# Shaping a minibinder to an Activator of Hsp90 ATPase-like protein

The binder covered a mixed surface on the Activator of Hsp90 ATPase-like protein from *Abyssicoccus albus*. Helices bearing polar and aromatic side chains formed one part of the site, and strands and loops rich in acidic and hydrophobic residues formed the other.

Target sequence: MTYEYPEIFEMDKKYYVVFKKTFDASPSKVFECITKQTSQWNEMIHFDQVKDGSNFTLQLDETNSSSLTLPILSVSNDELLKLEWPKGYVQFDLHSQSPISTMCSLTQVSETLSNRLIHDITNWHVALINIEQMLLDANHQYDNDDYKPLYDYYVKEMNAL

Starting binder sequence: MIEDLKKVGYLSIKFFKENGTDDLEAFIEFMREKLGDVITDEQLKEFFEEYVEIYLAYLEQKRR

Predicted starting complex, target first:
Amino acid sequence: MTYEYPEIFEMDKKYYVVFKKTFDASPSKVFECITKQTSQWNEMIHFDQVKDGSNFTLQLDETNSSSLTLPILSVSNDELLKLEWPKGYVQFDLHSQSPISTMCSLTQVSETLSNRLIHDITNWHVALINIEQMLLDANHQYDNDDYKPLYDYYVKEMNAL
Amino acid sequence: MIEDLKKVGYLSIKFFKENGTDDLEAFIEFMREKLGDVITDEQLKEFFEEYVEIYLAYLEQKRR
């Protein structure tokens, strides 16, 4: 499988990871997948209300009896979702290219270059692969088979910075 | 082989709840018991460091 790799760079003591991916769906359909069908692209992120000033949670155990609560920093329906993330933030930007095509930018910003950042980059890449599959197949279920080869790639990329 | 990162995270948090965050060797022993020999000690050290930060953030929120 050929992967669509992000642009990765350092600026002002922060690390930026920018994925760009075109989805064959409207911005509202993509946003719905991100915010309403979250378990199909990430099994640990949970949304309740998606609006400015609300929170989302990261599940820390199998029963979700412990979770880390994080703020939703900014929302513009069908266009923008910005989430606080450990050591920085992550942001989805959706731009309509046509009624049935959306360009998505997924940006992670981190104050540190760490093993966590490598795992985060890998997980966001896997998330985008799953979102694409969700939009192509209504019966899609979360799949992390791509994690290992992507992780191996990002270990090498991040060590070369 | 790591089955998925979610399982590693859940086991890490379980270990920290039961044993604290000061004993890497005990963590490695625990994780080997649960996951077997599919991962290296270096990978387990990385998971330890990653999930200690998450666990400490969780504890701080719980105190508020």
């Amino acid at each position: 499988m050929t992967y669509e790799y992000p642009e990765i760079f350092e600026m002002d003591k922060k690390y930026y990871v920018v994925f760009k991916k075109t989805f064959d769906a409207s911005p509202s359909k993509v946003f719905e997948c991100i915010t309403k069908q979250t378990s199909q692209w990430n099994e640990m992120i949970h949304f309740d209300q998606v609006k400015d000033g609300s929170n989302f949670t990261l599940q820390l155990d199998e029963t979700n009896s412990s979770s880390l609560t994080l703020p939703i920093l900014s929302v513009s329906n069908d266009e923008l979702l910005k989430l606080e993330w450990p050591k920085g933030y992550v942001q989805f930007d959706l731009h309509s290219q046509s009624p049935i095509s959306t360009m998505c930018s997924l940006t992670q910003v981190s104050e540190t270059l760490s093993n966590r950042l490598i795992h985060d980059i890998t997980n966001w890449h896997v998330a985008l692969i799953n979102i694409e599959q969700m939009l192509l197949d209504a019966n899609h279920q979360y799949d992390n088979d791509d994690y290992k080869p992507l992780y191996d790639y990002y270990v090498k990329e991040m060590n070369a910075l | 082989m790591i089955e998925d990162l979610k399982k590693v995270g859940y086991l890490s948090i379980k270990f920290f709840k039961e044993n604290g965050t000061d004993d890497l060797e005990a963590f490695i022993e625990f994780m080997r018991e649960k996951l077997g020999d599919v991962i290296t000690d270096e990978q387990l050290k990385e998971f330890f460091e990653e999930y200690v930060e998450i666990y400490l953030a969780y504890l701080e929120q719980k105190r508020r």

The 64-residue binder met this surface mainly through helices 1 and 3. Each variant was made from, and compared with, the best design so far, called the reference. All structures were computed, and changes in binding reflect a model's judgment of each interface rather than measurements.

## 1. Glu46Lys and Glu50His

In helix 3, Glu46 lay against the target's Asn115 and hydrogen-bonded to its Tyr151, while Glu50 met its Arg116. The binder bearing both mutations was predicted to bind far worse than the reference. It could not be placed reliably on the target. Removing acids and adding a positive charge near an arginine probably spoiled the electrostatic match.

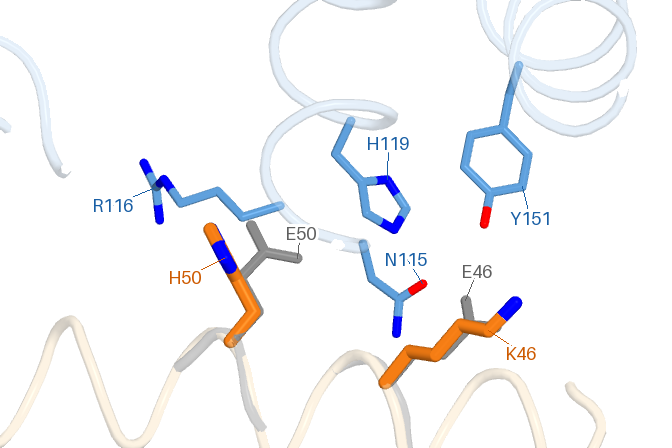
Glu46Lys and Glu50His, laid onto the earlier pose near target Asn115, Arg116 and Tyr151, with old side chains gray, new ones orange and target residues blue. Each close-up shows one of several predicted models, with close polar atoms joined by dashes; the text counts only contacts that most of the models share.

## 2. Glu3Met and Gly9Met

Glu3, in the N-terminal loop, grazed the target's Asn144, and Gly9, in helix 1, grazed its Leu60. Predicted binding was enhanced, and this variant became the reference. Met3 found no stable partner, but Met9 nestled against target Met44 and Leu60. Filling the space beside these hydrophobic residues is the likelier explanation, although neither mutation was tested alone.

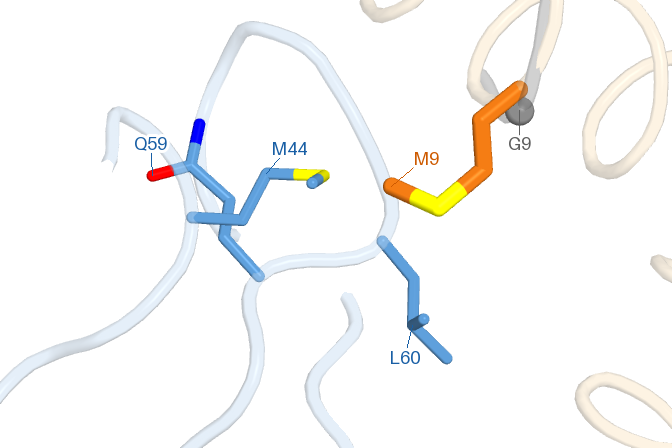
Gly9Met beside target Met44, Gln59 and Leu60.

## 3. Lys6Ser

Lys6, in helix 1, rested on the target's Glu43 and Met44, forming a salt bridge with the former. The model expected binding to hold about steady, so the reference was kept. Ser6 hydrogen-bonded to target Asn144 and touched Tyr147, while the binder's Glu50 gained a salt bridge to target Arg116. The new contacts may have offset the lost ones.

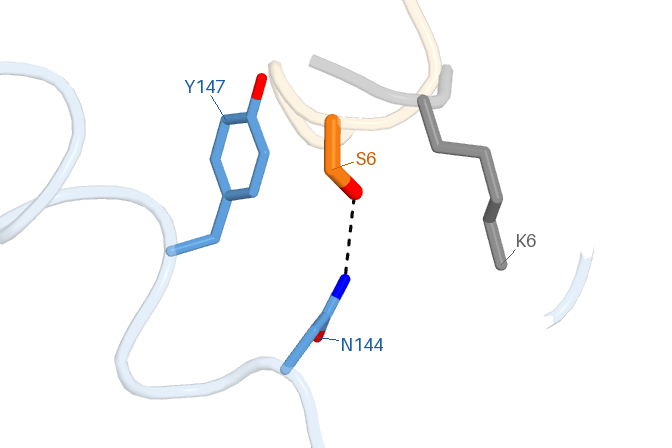
Lys6Ser near target Asn144 and Tyr147, with the old binder laid onto the new pose.

## 4. Leu5Tyr, Met9Arg and Glu49Tyr

Leu5 only brushed the target's Tyr147, Met9 lay against its Met44 and Leu60, and Glu49 had no lasting contact. In silico, this combination looked like a downgrade and was dropped. Tyr5 reached target His119 and Tyr147, Arg9 added a hydrogen bond to the backbone of target Gln59, and Tyr49 remained unengaged. However, the binder's Tyr10 lost target Gln59, and its Glu50 lost Arg116. A charge on the hydrophobic patch may have cost more than the new contacts repaid.

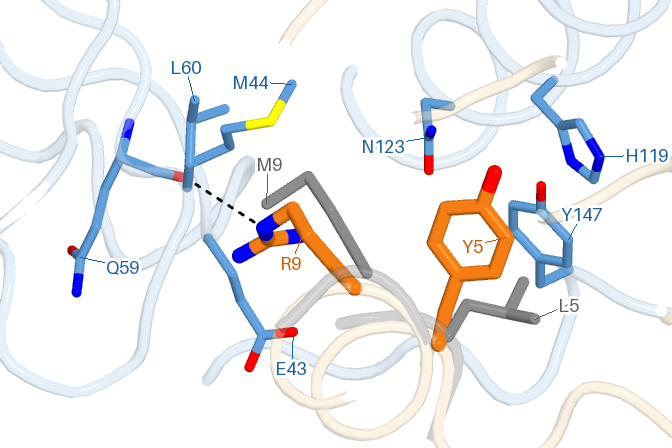
Met9Arg and Leu5Tyr among target Met44, Gln59, Leu60, His119 and Tyr147.

## 5. Met9Pro and Tyr10Pro

Met9 covered the target's Met44 and Leu60, while Tyr10 spanned its Gln59 through Glu62 and hydrogen-bonded to Gln59. Incorporating the prolines was predicted to reduce affinity sharply, and they were rejected. No dependable binding arrangement emerged. Proline lacks the amide hydrogen needed within a helix, so the pair probably distorted helix 1 besides removing large contact surfaces.

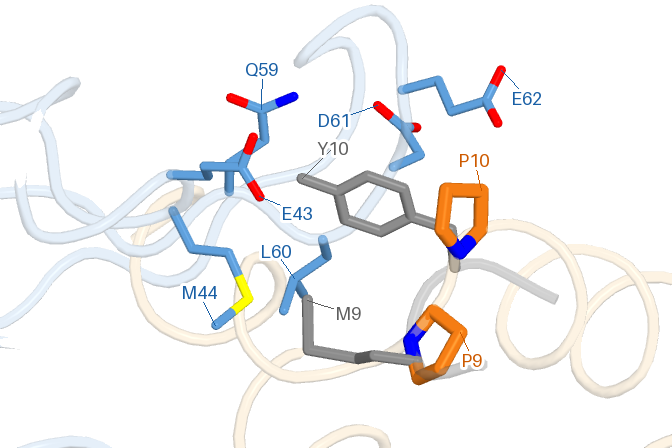
Met9Pro and Tyr10Pro, laid onto the earlier pose beside target Met44 and Gln59 through Glu62.

## 6. Tyr10Gln, Lys17Leu and Phe47Trp

Tyr10 lay along the target's Gln59 through Glu62, Lys17 bonded to its Asp61 and Ser66, and Phe47 leaned on its His119. This binder was predicted to hold the target far less well than the reference and was discarded. Its position was uncertain. Losing a ring, losing a salt bridge and adding bulk in helix 3 could each have contributed.

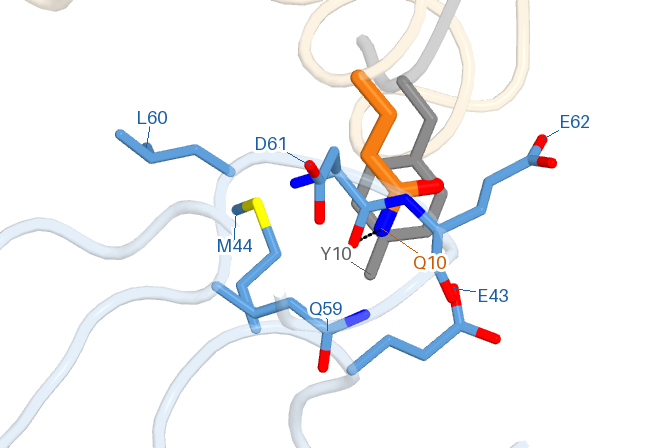
Tyr10Gln beside target Met44 and Gln59 through Glu62.

## 7. Phe47Thr

Here Phe47, the helix 3 residue against the target's His119, was changed alone. Computed binding improved, giving a new reference. Thr47 merely skimmed target Asn115, and the binder's Glu46 lost that residue. Meanwhile, Met3 settled onto target His119 and Tyr151, and Asp4 hydrogen-bonded to target Asn144. Removing the ring may have made room for the binder's N-terminal loop.

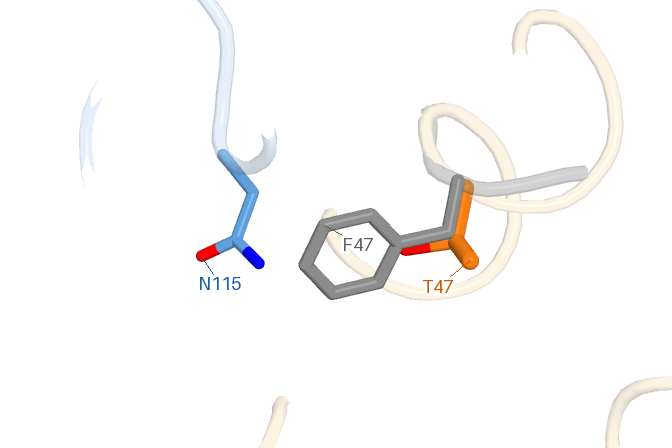
Phe47Thr near target Asn115, with the old binder laid onto the new pose.

## 8. Asp4Ser, Tyr10Phe, Thr47Leu and Lys62Gln

Asp4 engaged the target's Asn144 and Tyr147, Tyr10 covered its Met44 and Gln59 through Glu62, Thr47 skimmed its Asn115, and Lys62 had no steady partner. The model expected binding to rise, and all four mutations were carried forward.

Ser4 kept the Tyr147 contact, Phe10 covered the same surface without the hydrogen bond to Gln59, and Gln62 remained free. Leu47 fitted against target Asn115, Arg116 and His119, and the binder's Lys6 gained a salt bridge to target Glu62. Leucine plausibly filled the site without the bulk of a ring, but its contribution was not isolated.

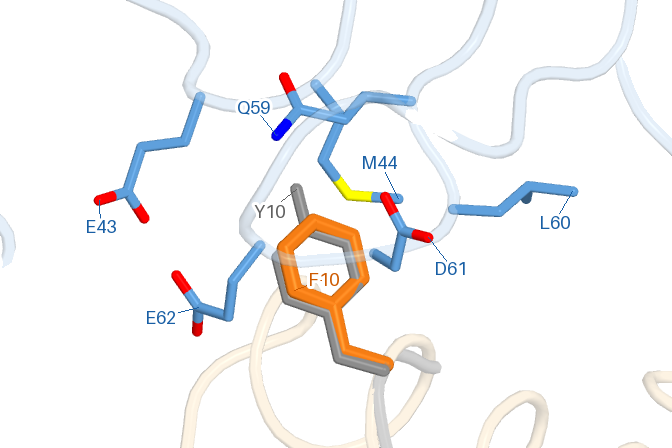
Tyr10Phe beside target Met44 and Gln59 through Glu62.

## 9. Ile13Lys, Tyr51Gln, Glu53Asp and Ala57Leu

On the target, Ile13 contacted Leu60, Tyr51 contacted Arg116, Glu53 paired with Lys87, and Ala57 grazed Leu68. The set looked like a major downgrade in silico and was abandoned. Lys13 added a hydrogen bond to target Ser66, Asp53 kept the salt bridge, and Leu57 met target Leu68 more fully. However, Gln51 scarcely reached Arg116, the binder's Met9 left Leu60, and its Lys6 lost its salt bridges. A charge beside Leu60 and the missing ring beside Arg116 are both plausible causes.

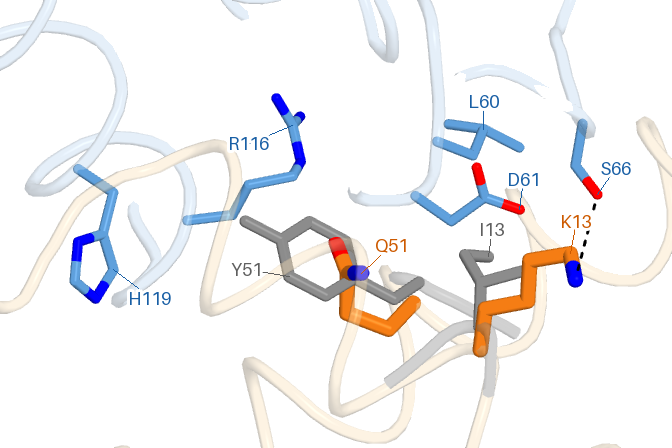
Ile13Lys and Tyr51Gln near target Leu60, Ser66 and Arg116.

## 10. Met3Ile, Ser4Met and Gln43Glu

Met3 lay on the target's His119 and Tyr151, Ser4 on its Tyr147, and Gln43, in helix 3, on its Asn115. Incorporating these mutations cut predicted affinity severely, so the reference stood. Ile3 made only a backbone hydrogen bond to His119, while Met4 retained Tyr147. The binder's Glu43 and Leu47 both loosened from Asn115. Branched isoleucine may have lacked methionine's reach, although the new charge could also have mattered.

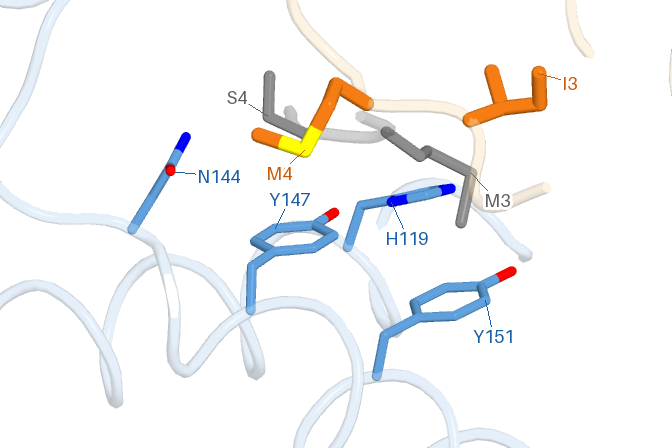
Met3Ile and Ser4Met near target His119, Tyr147 and Tyr151.

## 11. Val38Pro, Glu53Ala and Ile54Asp

Val38, in a loop, brushed the target's Tyr151. In helix 3, Glu53 paired with target Lys87, and Ile54 rested on target Pro86. The resulting binder was predicted to adhere much more weakly and was not kept. The model found no convincing placement for it. Deleting a salt bridge while putting a carboxylate against a nonpolar ring probably undermined this part of the interface.

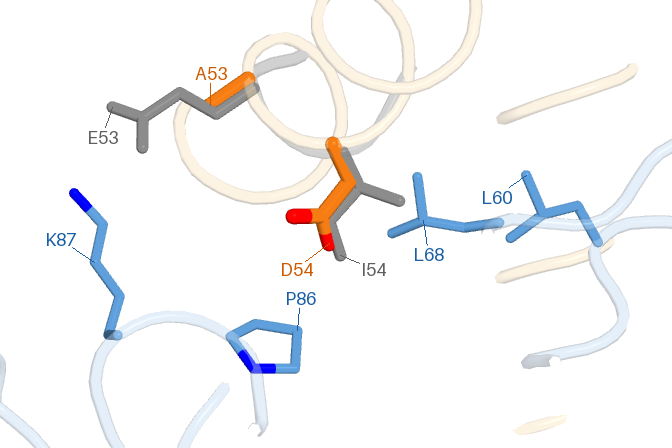
Ile54Asp and Glu53Ala, laid onto the earlier pose near target Pro86 and Lys87.

## 12. Gln43Glu

The binder's Gln43, against the target's Asn115, was now mutated alone. Predicted binding was diminished, and glutamine was retained. The glutamate still touched Asn115, and the binder's Leu5 gained target His119, so the contacts did not explain the decline. Because the two side chains are nearly the same shape, the charge was the likely liability.

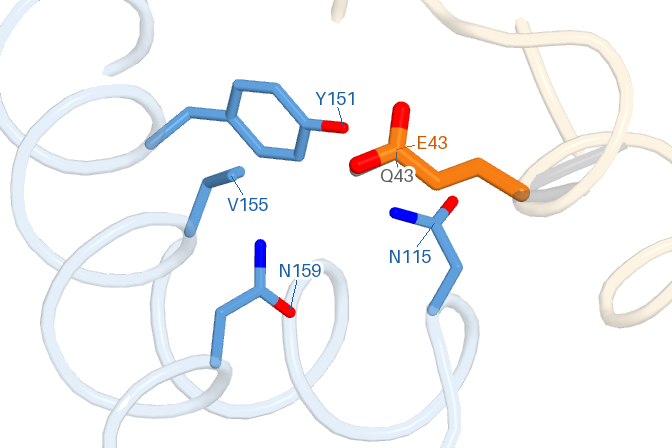
Gln43Glu near target Asn115, Tyr151 and Val155.

## 13. Ser4Thr, Leu5Arg, Ala57Tyr and Tyr58Phe

Ser4 touched the target's Tyr147, and Leu5 sat among its Met44, Asn123 and Tyr147. Ala57 grazed target Leu68, while Tyr58 lay on target Leu60 and hydrogen-bonded to Ser66. The model expected binding to fall steeply, leaving the reference unchanged. No trustworthy complex was obtained. A charge in leucine's niche, crowding at position 57 or the lost hydroxyl could have been responsible.

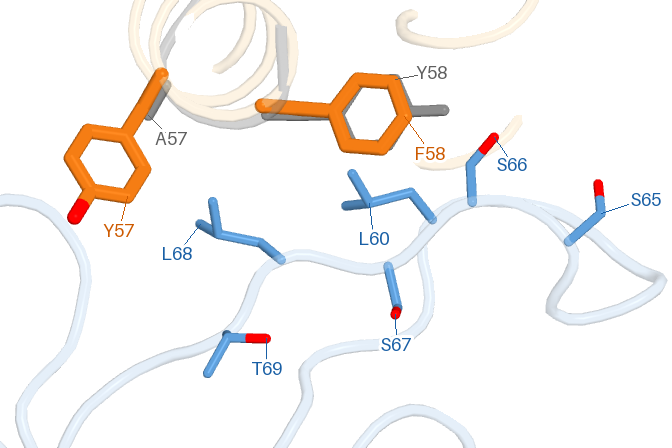
Tyr58Phe and Ala57Tyr, laid onto the earlier pose near target Leu60, Ser66 and Leu68.

## 14. Leu47Pro

Leu47 fitted against the target's Asn115, Arg116 and His119. The substitution looked like a severe downgrade in silico and was rejected. Pro47 hardly reached Asn115, and the binder's Gln43, Glu50 and Ile54 lost contacts with target Asn115, Thr112 and Pro86, respectively. Since the small threonine had been tolerated here, distortion of helix 3 seems a better explanation than size.

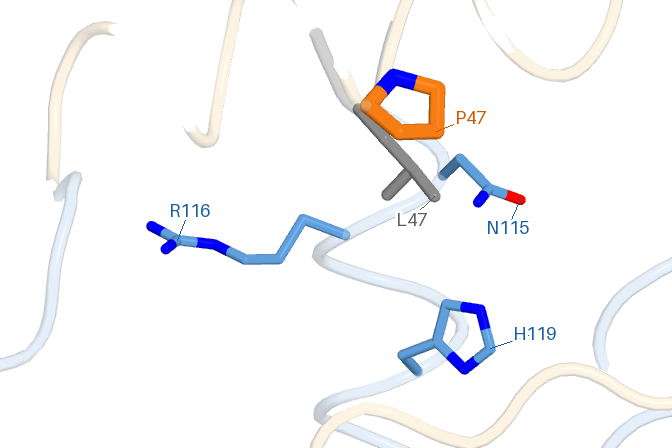
Leu47Pro beside target Asn115, Arg116 and His119.

## 15. Lys6Ser, Glu29Ala and Ile39Leu

Lys6 formed salt bridges with the target's Glu43 and Glu62 and touched its Met44. Glu29, in helix 2, had no lasting contact, and Ile39, in a loop, skimmed target Asn115, His119 and Tyr151. Incorporating the three mutations boosted predicted affinity, and the variant became the reference. Ser6 hydrogen-bonded to target Glu43 and kept Met44, while Ala29 and Leu39 behaved like their predecessors. The contacts did not explain the gain, and Lys6Ser alone had been roughly neutral in an earlier background.

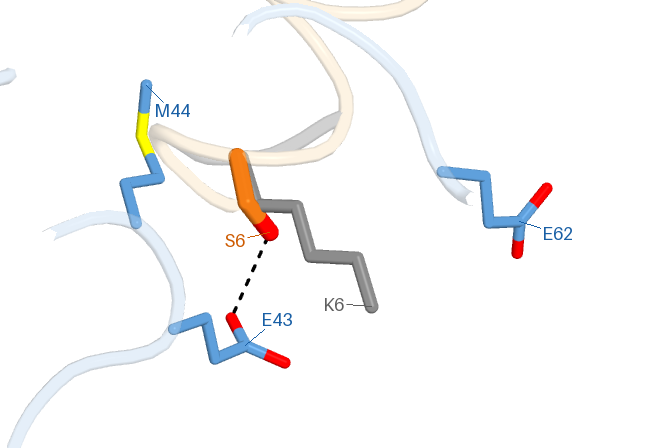
Lys6Ser beside target Glu43, Met44 and Glu62.

## 16. Gln43Glu, Leu47Phe and Tyr58Glu

Gln43 met the target's Asn115, Leu47 its Asn115, Arg116 and His119, and Tyr58 its Leu60, Ser66 and Ser67. This binder was predicted to bind far worse than the reference and was set aside. Its Glu43 gained a hydrogen bond to target Tyr151, but Phe47 retained only His119, and Glu58 lost the hydrogen bond to Ser66. The result agreed with earlier evidence against glutamate at 43 and phenylalanine at 47, leaving the cost of Tyr58Glu unknown.

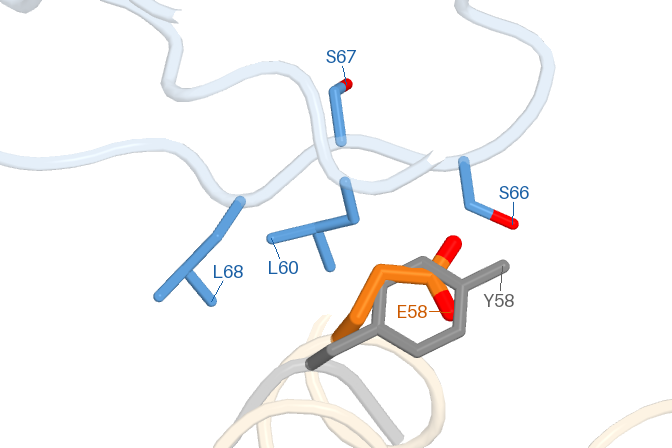
Tyr58Glu near target Leu60, Ser66 and Ser67.

## 17. Ser6Glu, Gln43Tyr, Glu50Ser and Tyr51Phe

Ser6 hydrogen-bonded to the target's Glu43, and the binder's Gln43 touched target Asn115. Glu50 bonded to target Thr112, Ser114 and Arg116, with Tyr51 also against that arginine. Computed binding was weakened, so the reference remained. Tyr43 gained a hydrogen bond to target His119, and Phe51 kept Arg116. However, Glu6 sat near the like charge of target Glu43, and Ser50 replaced the salt bridge and its neighboring bonds with a hydrogen bond to Arg116. These electrostatic changes probably outweighed the gains.

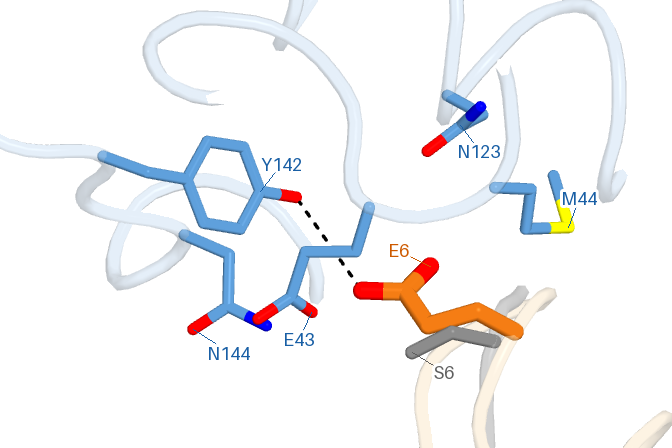
Ser6Glu near target Glu43, Met44 and Asn144.

## What this target wants from a binder

The best design was variant 15, which had a confidently modelled interface and far better predicted binding than the start. It carried Glu3Met, Asp4Ser, Lys6Ser, Gly9Met, Tyr10Phe, Glu29Ala, Ile39Leu, Phe47Leu and Lys62Gln.

Final binder sequence: MIMSLSKVMFLSIKFFKENGTDDLEAFIAFMREKLGDVLTDEQLKELFEEYVEIYLAYLEQQRR

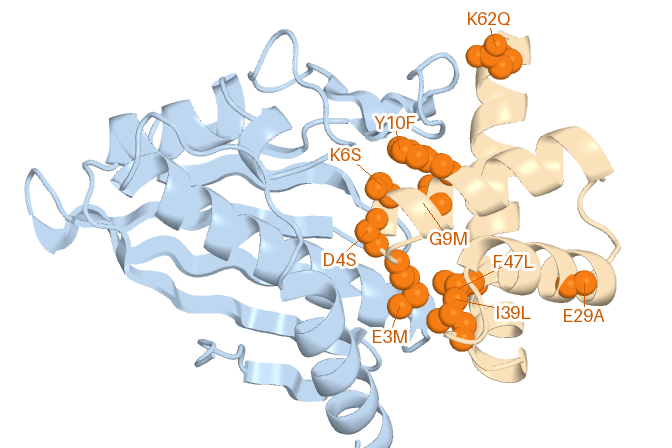
The final complex, with the target pale blue, the binder pale orange and side chains that differ from the start as orange spheres.

In helix 1, the predictions favored hydrophobic side chains at 5, 9, 10 and 13, covering the target's Met44 and Leu60 and extending to its Tyr147. Just before that helix, flexible Met3 reached target His119 and Tyr151. Serine or lysine suited position 6, and the binder's Lys7 and Lys17 complemented target Glu62 and Asp61.

In helix 3, they favored neutral glutamine at 43 and a medium aliphatic side chain at 47. Acids at 50 and 53 matched target Arg116 and Lys87. A ring at 51, hydrophobic Ile54 and Tyr58 completed the surface against target Arg116, Pro86 and Ser66, respectively. Many of these preferences rest on combined mutations and remain tentative.

The clearest things to avoid were glutamate at 43 and phenylalanine or proline at 47. The predictions also argued against prolines in helix 1, charges on hydrophobic patches, and an acid facing the target's Glu43.